# Nanobody substitutions against a bacterial TusA-related sulfurtransferase

This site on a bacterial TusA-related sulfurtransferase posed a problem of mixed chemistry. Nonpolar side chains from a helix and the neighbouring strands lay among acidic, basic and amide groups, so a binder had to cover a greasy surface while accommodating polar groups that are costly to take out of water. Nothing here was tested at the bench: all structures and effects on binding were model predictions.

Target sequence: MSEVLEFDEQVDITDKVCPLTFVTAKVAIEELDDGQVLAIRMNDGEPVQNVPRSFKEDGHKILKLNDNEDGTYTLFVRKVEE

Starting nanobody (VHH) sequence: QVQLQESGGGLVQPGGSLTLSCAASGYTFEDYHMGWFRQAPGKENEGVAAIHKLDILETYADSVKGRFTISRDNAKDTVYLRMNSLKPEDTAIYYCASAKYGISLRGEWDYWGQGTQVTVSS

In the starting complex, the binder's CDR2 loop lay across the target's helix and strands, while CDR3 met the region around target D44, G45 and E46. Binder framework residue K65 formed a salt bridge with target E69. Each candidate was made from, and compared with, the best design at that point, called the parent.

## The CDR2 and CDR3 contact surfaces

The first candidate carried I56S/I103L. Binder I56 had rested against target P52, I62 and L65, while binder I103 had touched target V48 and Y73 and made a backbone hydrogen bond to D44. The pair was predicted to be severely damaging, and the model found no reliable placement for the binder. Lost nonpolar surface at 56 or altered branching at 103 could have been responsible.

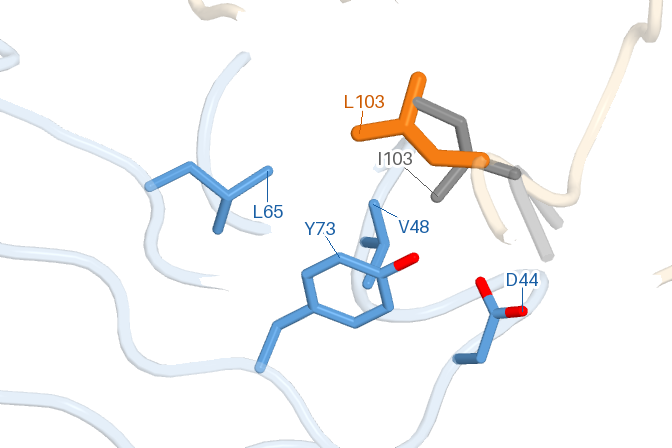
I103L beside target D44, V48, L65 and Y73, with the old side chain in gray, the new one in orange and target residues in blue. The close-ups each come from a single predicted structure, whose polar contacts are dashed; the text goes by what most predictions agree on, which may be fewer bonds.

L57E replaced a binder leucine that had lain against target L65, D67 and Y73. This candidate underperformed the parent by a wide margin in silico. Its binding geometry was uncertain, but a carboxylate would probably have been poorly solvated beside target L65 and repelled by D67.

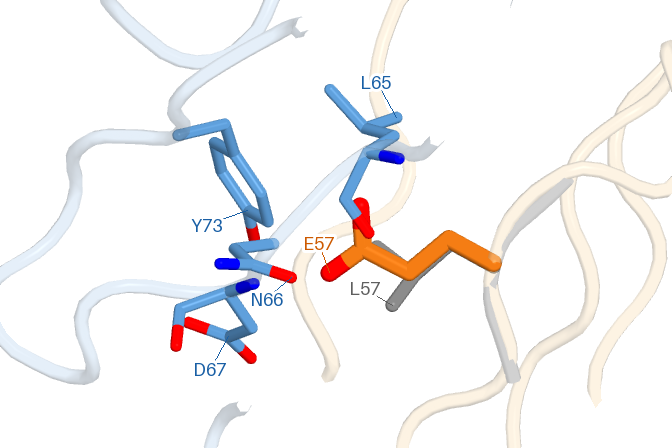
L57E overlaid on the parent's pose, with target L65, N66, D67 and Y73.

Y101S/G102P changed adjacent CDR3 residues. Binder Y101 had covered target G45 and E46, and binder G102 had grazed target D44, G45 and V48. By the model, the candidate was far less likely to bind. No dependable complex emerged, perhaps because serine removed a broad ring or because proline restricted a backbone that glycine had left free.

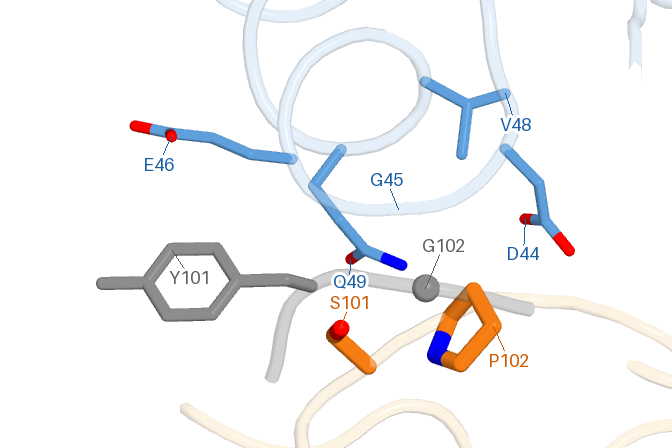
Y101S/G102P with target D44, G45, E46, V48 and Q49.

## Around the target helix

In CDR1, H33N replaced a histidine at the edge of contact with target V48 and Q49. The substitution was expected to hurt, and the binder's position became uncertain. Such light contacts did not explain the result, although the ring may have helped to support the neighbouring loops.

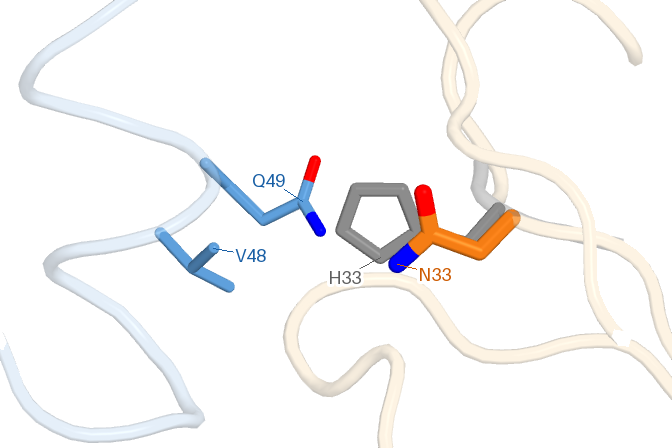
H33N near target V48 and Q49.

H52F altered a CDR2 histidine that had hydrogen-bonded to the backbone of target V48 and leaned on L65. It was computed to be strongly unfavorable, with no well-defined docking. Phenylalanine offers a ring but no side-chain hydrogen bond, so it probably left a target backbone group covered and without a partner.

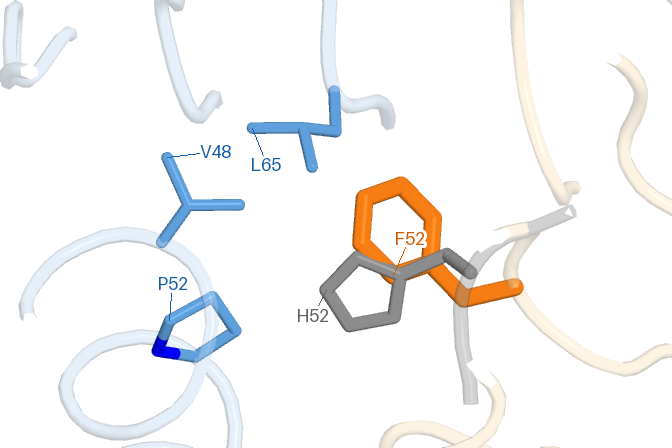
H52F with target V48, P52 and L65.

K53Q changed the next binder residue, a lysine that had touched target Q49 and sat close to the positive charge of target R53. The candidate greatly outperformed the starting design in silico and became the parent. Binder Q53 kept the contact with target Q49 and added a hydrogen bond to it. Binder H33 also settled against target Q49, and binder L54 against target R53. Removing the repulsion between like charges probably let the loops fit more closely to the helix.

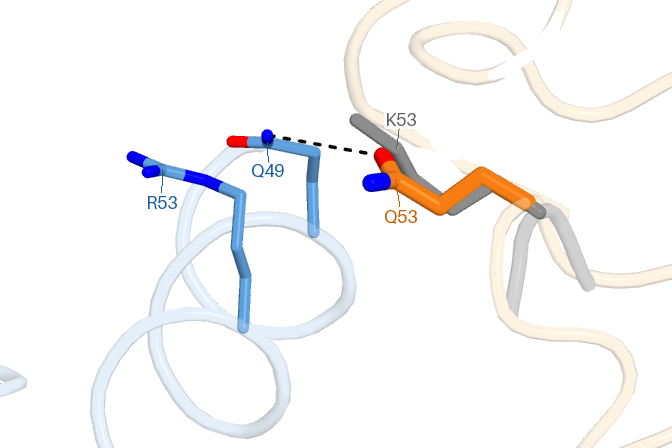
K53Q beside target Q49 and R53.

With K53Q carried forward, the next candidate added H52F/Y101N. Binder H52 had bonded to the target V48 backbone and touched P52 and L65, while binder Y101 had covered target G45 and E46. The combination was predicted to be highly damaging and gave no trustworthy complex. H52F had been very unfavorable alone in the earlier parent, so little could be inferred about Y101N.

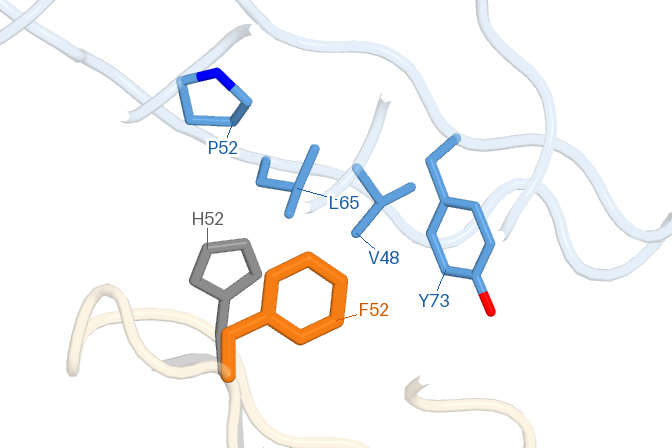
H52F superimposed on the parent's pose, with target V48, P52, L65 and Y73.

## The flanks near target D67 and the start of the helix

T59S/K100S shortened two binder side chains. T59 had rested on target D67, and binder K100 had only brushed target Q49. Together the substitutions were expected to hurt considerably. Binder S59 made no lasting target contact, S100 still only brushed target Q49, and binder D31 gained a backbone hydrogen bond to that glutamine. Losing the threonine's packing was a plausible cause, but the two changes were not separated.

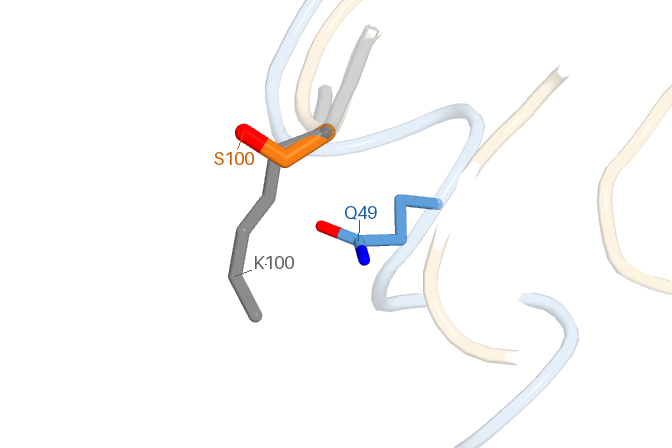
K100S next to target Q49.

L57F/Y101R replaced the binder leucine that had contacted target L65 and Y73, along with the tyrosine over target G45 and E46. The model rated this candidate much less likely to bind and could not settle on its orientation. The phenyl ring may have been too bulky, or the flexible arginine a poor replacement for a flat ring, despite the acidic target residues nearby.

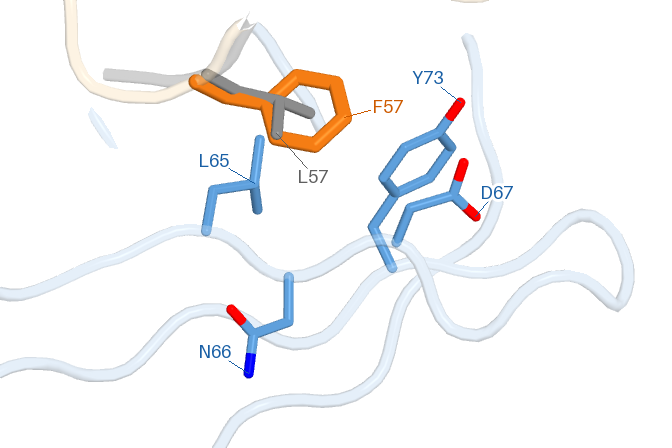
L57F with target L65, N66, D67 and Y73.

## The nonpolar patch between helix and strands

I56L exchanged the binder isoleucine on target P52, I62 and L65 for its isomer. It underperformed the parent in silico. Leucine reached the same three residues, but binder L54 lost its contact with target R53. Moving the side-chain branch one carbon outward may have shifted CDR2 enough to loosen that neighbouring contact.

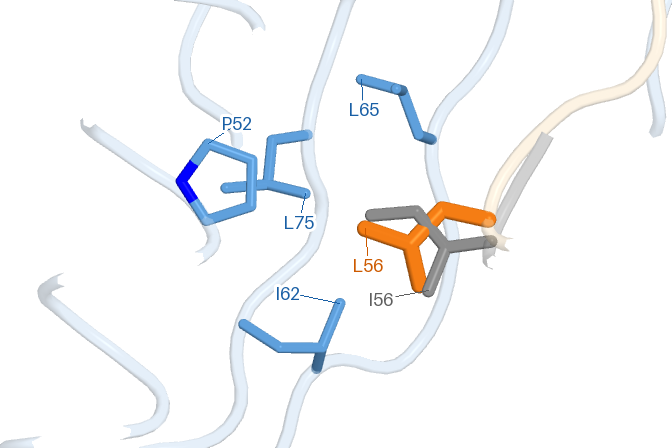
I56L among target P52, I62, L65 and L75.

I56S, this time alone, put a small hydroxyl side chain where isoleucine had met target P52, I62 and L65. The change was computed to be very unfavorable, and no convincing bound arrangement remained. Serine was probably too short and polar to cover the patch. This substitution might therefore have sufficed to explain the first candidate's result, leaving the effect of I103L unknown.

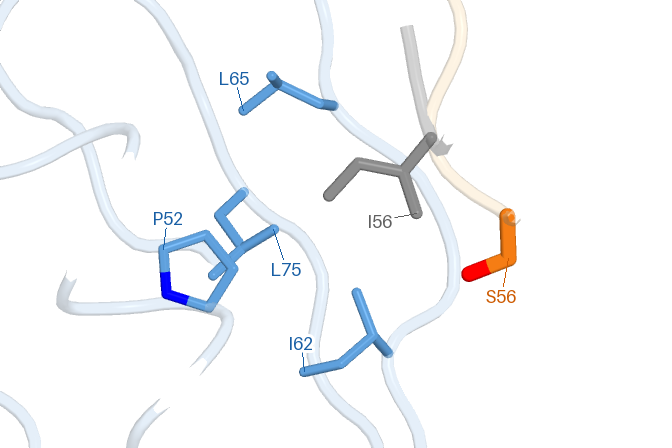
I56S with target P52, I62, L65 and L75.

I56T/T59N changed both the binder isoleucine on that patch and the threonine against target D67. A large loss of binding was predicted, and the new contacts could not be assigned with confidence. Threonine keeps isoleucine's beta branch but is smaller and more polar, which suggested that branching alone was insufficient, although T59N may have contributed.

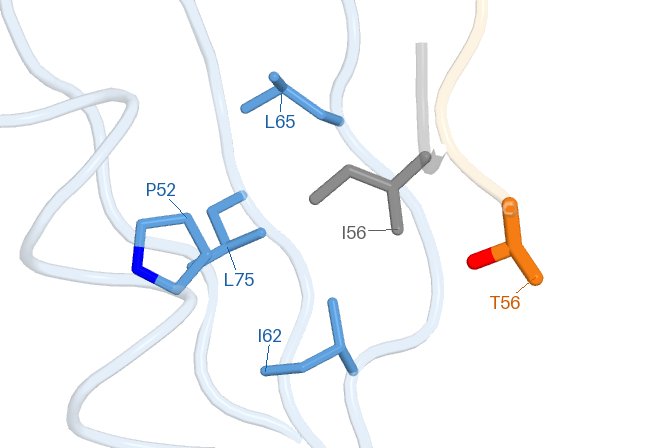
I56T facing target P52, I62, L65 and L75.

I56F introduced an aromatic ring where the binder isoleucine had contacted target P52, I62 and L65. In silico it fell far below the parent, with no reliable binding mode. The ring was probably too large or rigid for the space. Taken together, the variants suggested that this patch selected for shape as well as hydrophobicity.

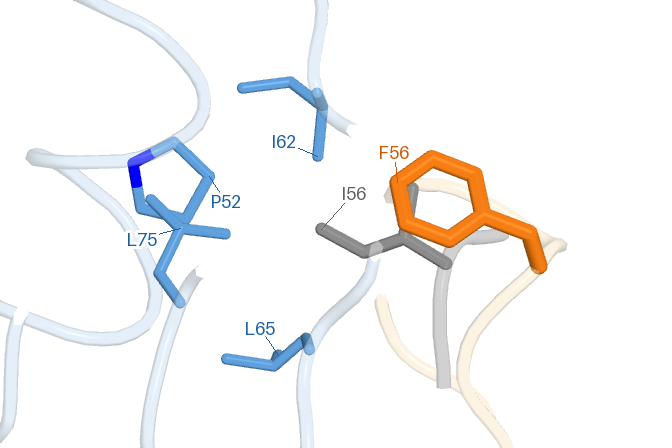
I56F laid onto the parent's pose, with target P52, I62, L65 and L75.

## The polar edge from target D44 to R53

Y101M/G102S replaced the binder tyrosine over target G45 and E46 and the glycine that had skimmed target D44 and G45. The pair was expected to hurt badly. Binder M101 kept both of the tyrosine's partners, and S102 added a hydrogen bond to target D44. However, target Q49 lost its packing with binder H33 and its hydrogen bond with binder Q53. The local gain apparently did not offset a poorer fit further along the helix.

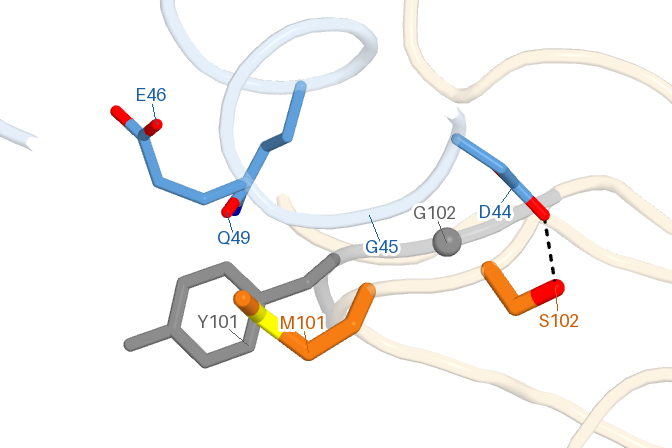
Y101M/G102S beside target D44, G45, E46 and Q49.

Q53S/E108P changed the binder glutamine that had touched and hydrogen-bonded to target Q49, plus a CDR3 glutamate with no persistent target contact. The candidate was predicted to be advantageous and became the parent, with both substitutions retained. Binder S53 hydrogen-bonded to target Q49 and R53, while binder P108 made no regular contact with the target.

CDR1 also became more engaged. The binder E30 backbone bonded to target R53, and binder D31 made a backbone hydrogen bond to target Q49 and a salt bridge with R53. Binder H52 lost its contact with target P52. The smaller serine may have made room for this polar network, but proline could also have helped by stiffening CDR3, so neither could be credited alone.

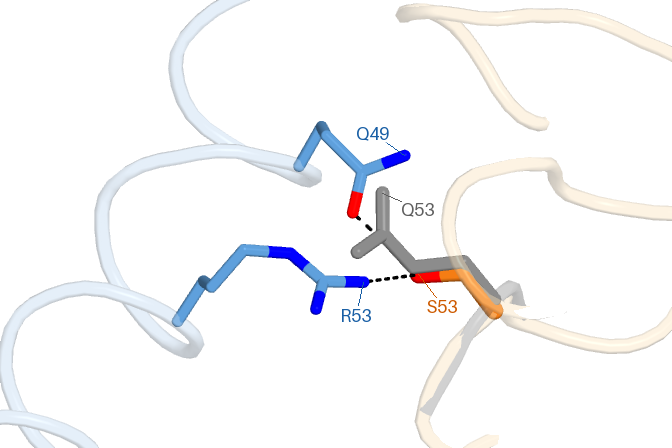
Q53S with target Q49 and R53.

## The strand surface at target L65

On this parent, L57N placed an amide where the binder leucine had spanned target L65, D67 and Y73. The candidate was less likely to bind, by the model. Binder N57 still touched target L65 and hydrogen-bonded to its backbone, as did the backbone of binder I56. Position 57 no longer reached target D67 or Y73, however, and binder T59 also lost contact with D67. The added bonds seemed a poor trade for the broader packing.

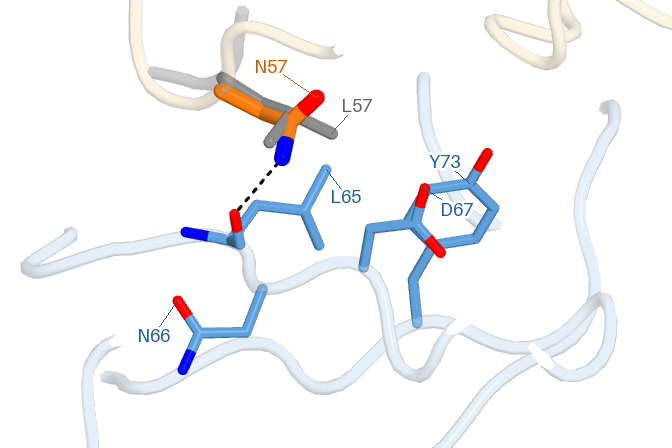
L57N near target L65, N66, D67 and Y73.

L57S put a smaller polar residue in place of the same leucine on target L65, D67 and Y73. It was computed to be unfavorable. Like asparagine, serine touched only target L65 and bonded to its backbone. Binder I56 again gained a backbone bond there, and binder T59 again lost target D67. Hydrogen bonds at an interface largely replace bonds to water, which may explain why they did not compensate for the leucine's nonpolar coverage.

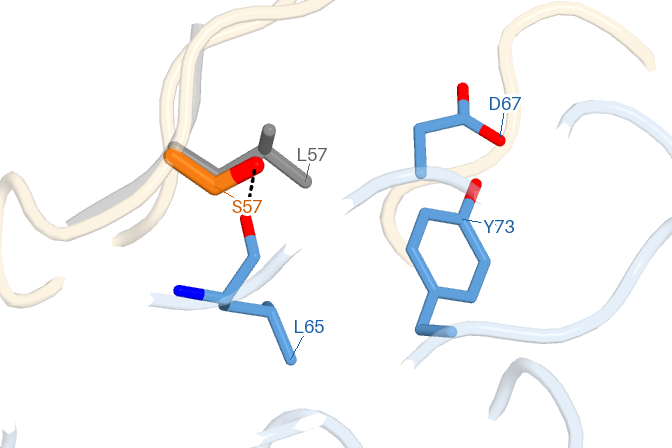
L57S beside target L65, D67 and Y73.

## The whole interface

The best design overall was the Q53S/E108P candidate, which differed from the starting nanobody by K53S/E108P. It far outperformed the start in silico, and its interface was predicted with confidence.

Final sequence: QVQLQESGGGLVQPGGSLTLSCAASGYTFEDYHMGWFRQAPGKENEGVAAIHSLDILETYADSVKGRFTISRDNAKDTVYLRMNSLKPEDTAIYYCASAKYGISLRGPWDYWGQGTQVTVSS

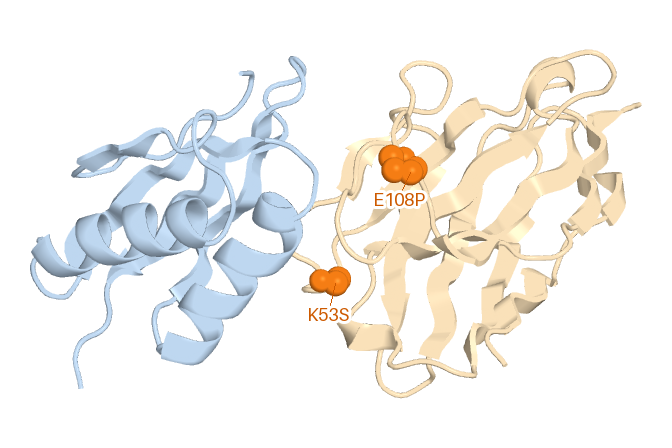
The whole final complex, with the target in pale blue, the binder in pale orange and the side chains of K53S/E108P as orange spheres.

The predictions favored a binder with closely fitted aliphatic side chains in CDR2: isoleucine at 56 against target P52, I62 and L65, and leucine at 57 across target L65, D67 and Y73. Beside them, the model preferred a histidine at binder position 52 that could bond to the target V48 backbone. At binder position 53 it favored a neutral hydrogen-bonding residue, with serine, alongside P108, in the best design. There, binder E30, D31, H33, L54 and the K100 backbone completed the contacts around target Q49 and R53.

The favored design also kept binder T59 on target D67, binder Y101 over target G45, E46 and Q49, and glycine at 102. Binder I103 lay against target V48 and Y73, and its backbone and that of S104 bonded to target D44. Evidence for these side chains was weaker, because they were changed only in pairs or, for S104, not at all.

The predictions argued against a positive charge facing target R53, a polar or acidic residue at binder position 57, a change of size or branching at 56, phenylalanine at 52 and asparagine at 33. Extra hydrogen bonds accompanied predicted gains when the packing of binder I56 and L57 and the contacts around target Q49 were preserved.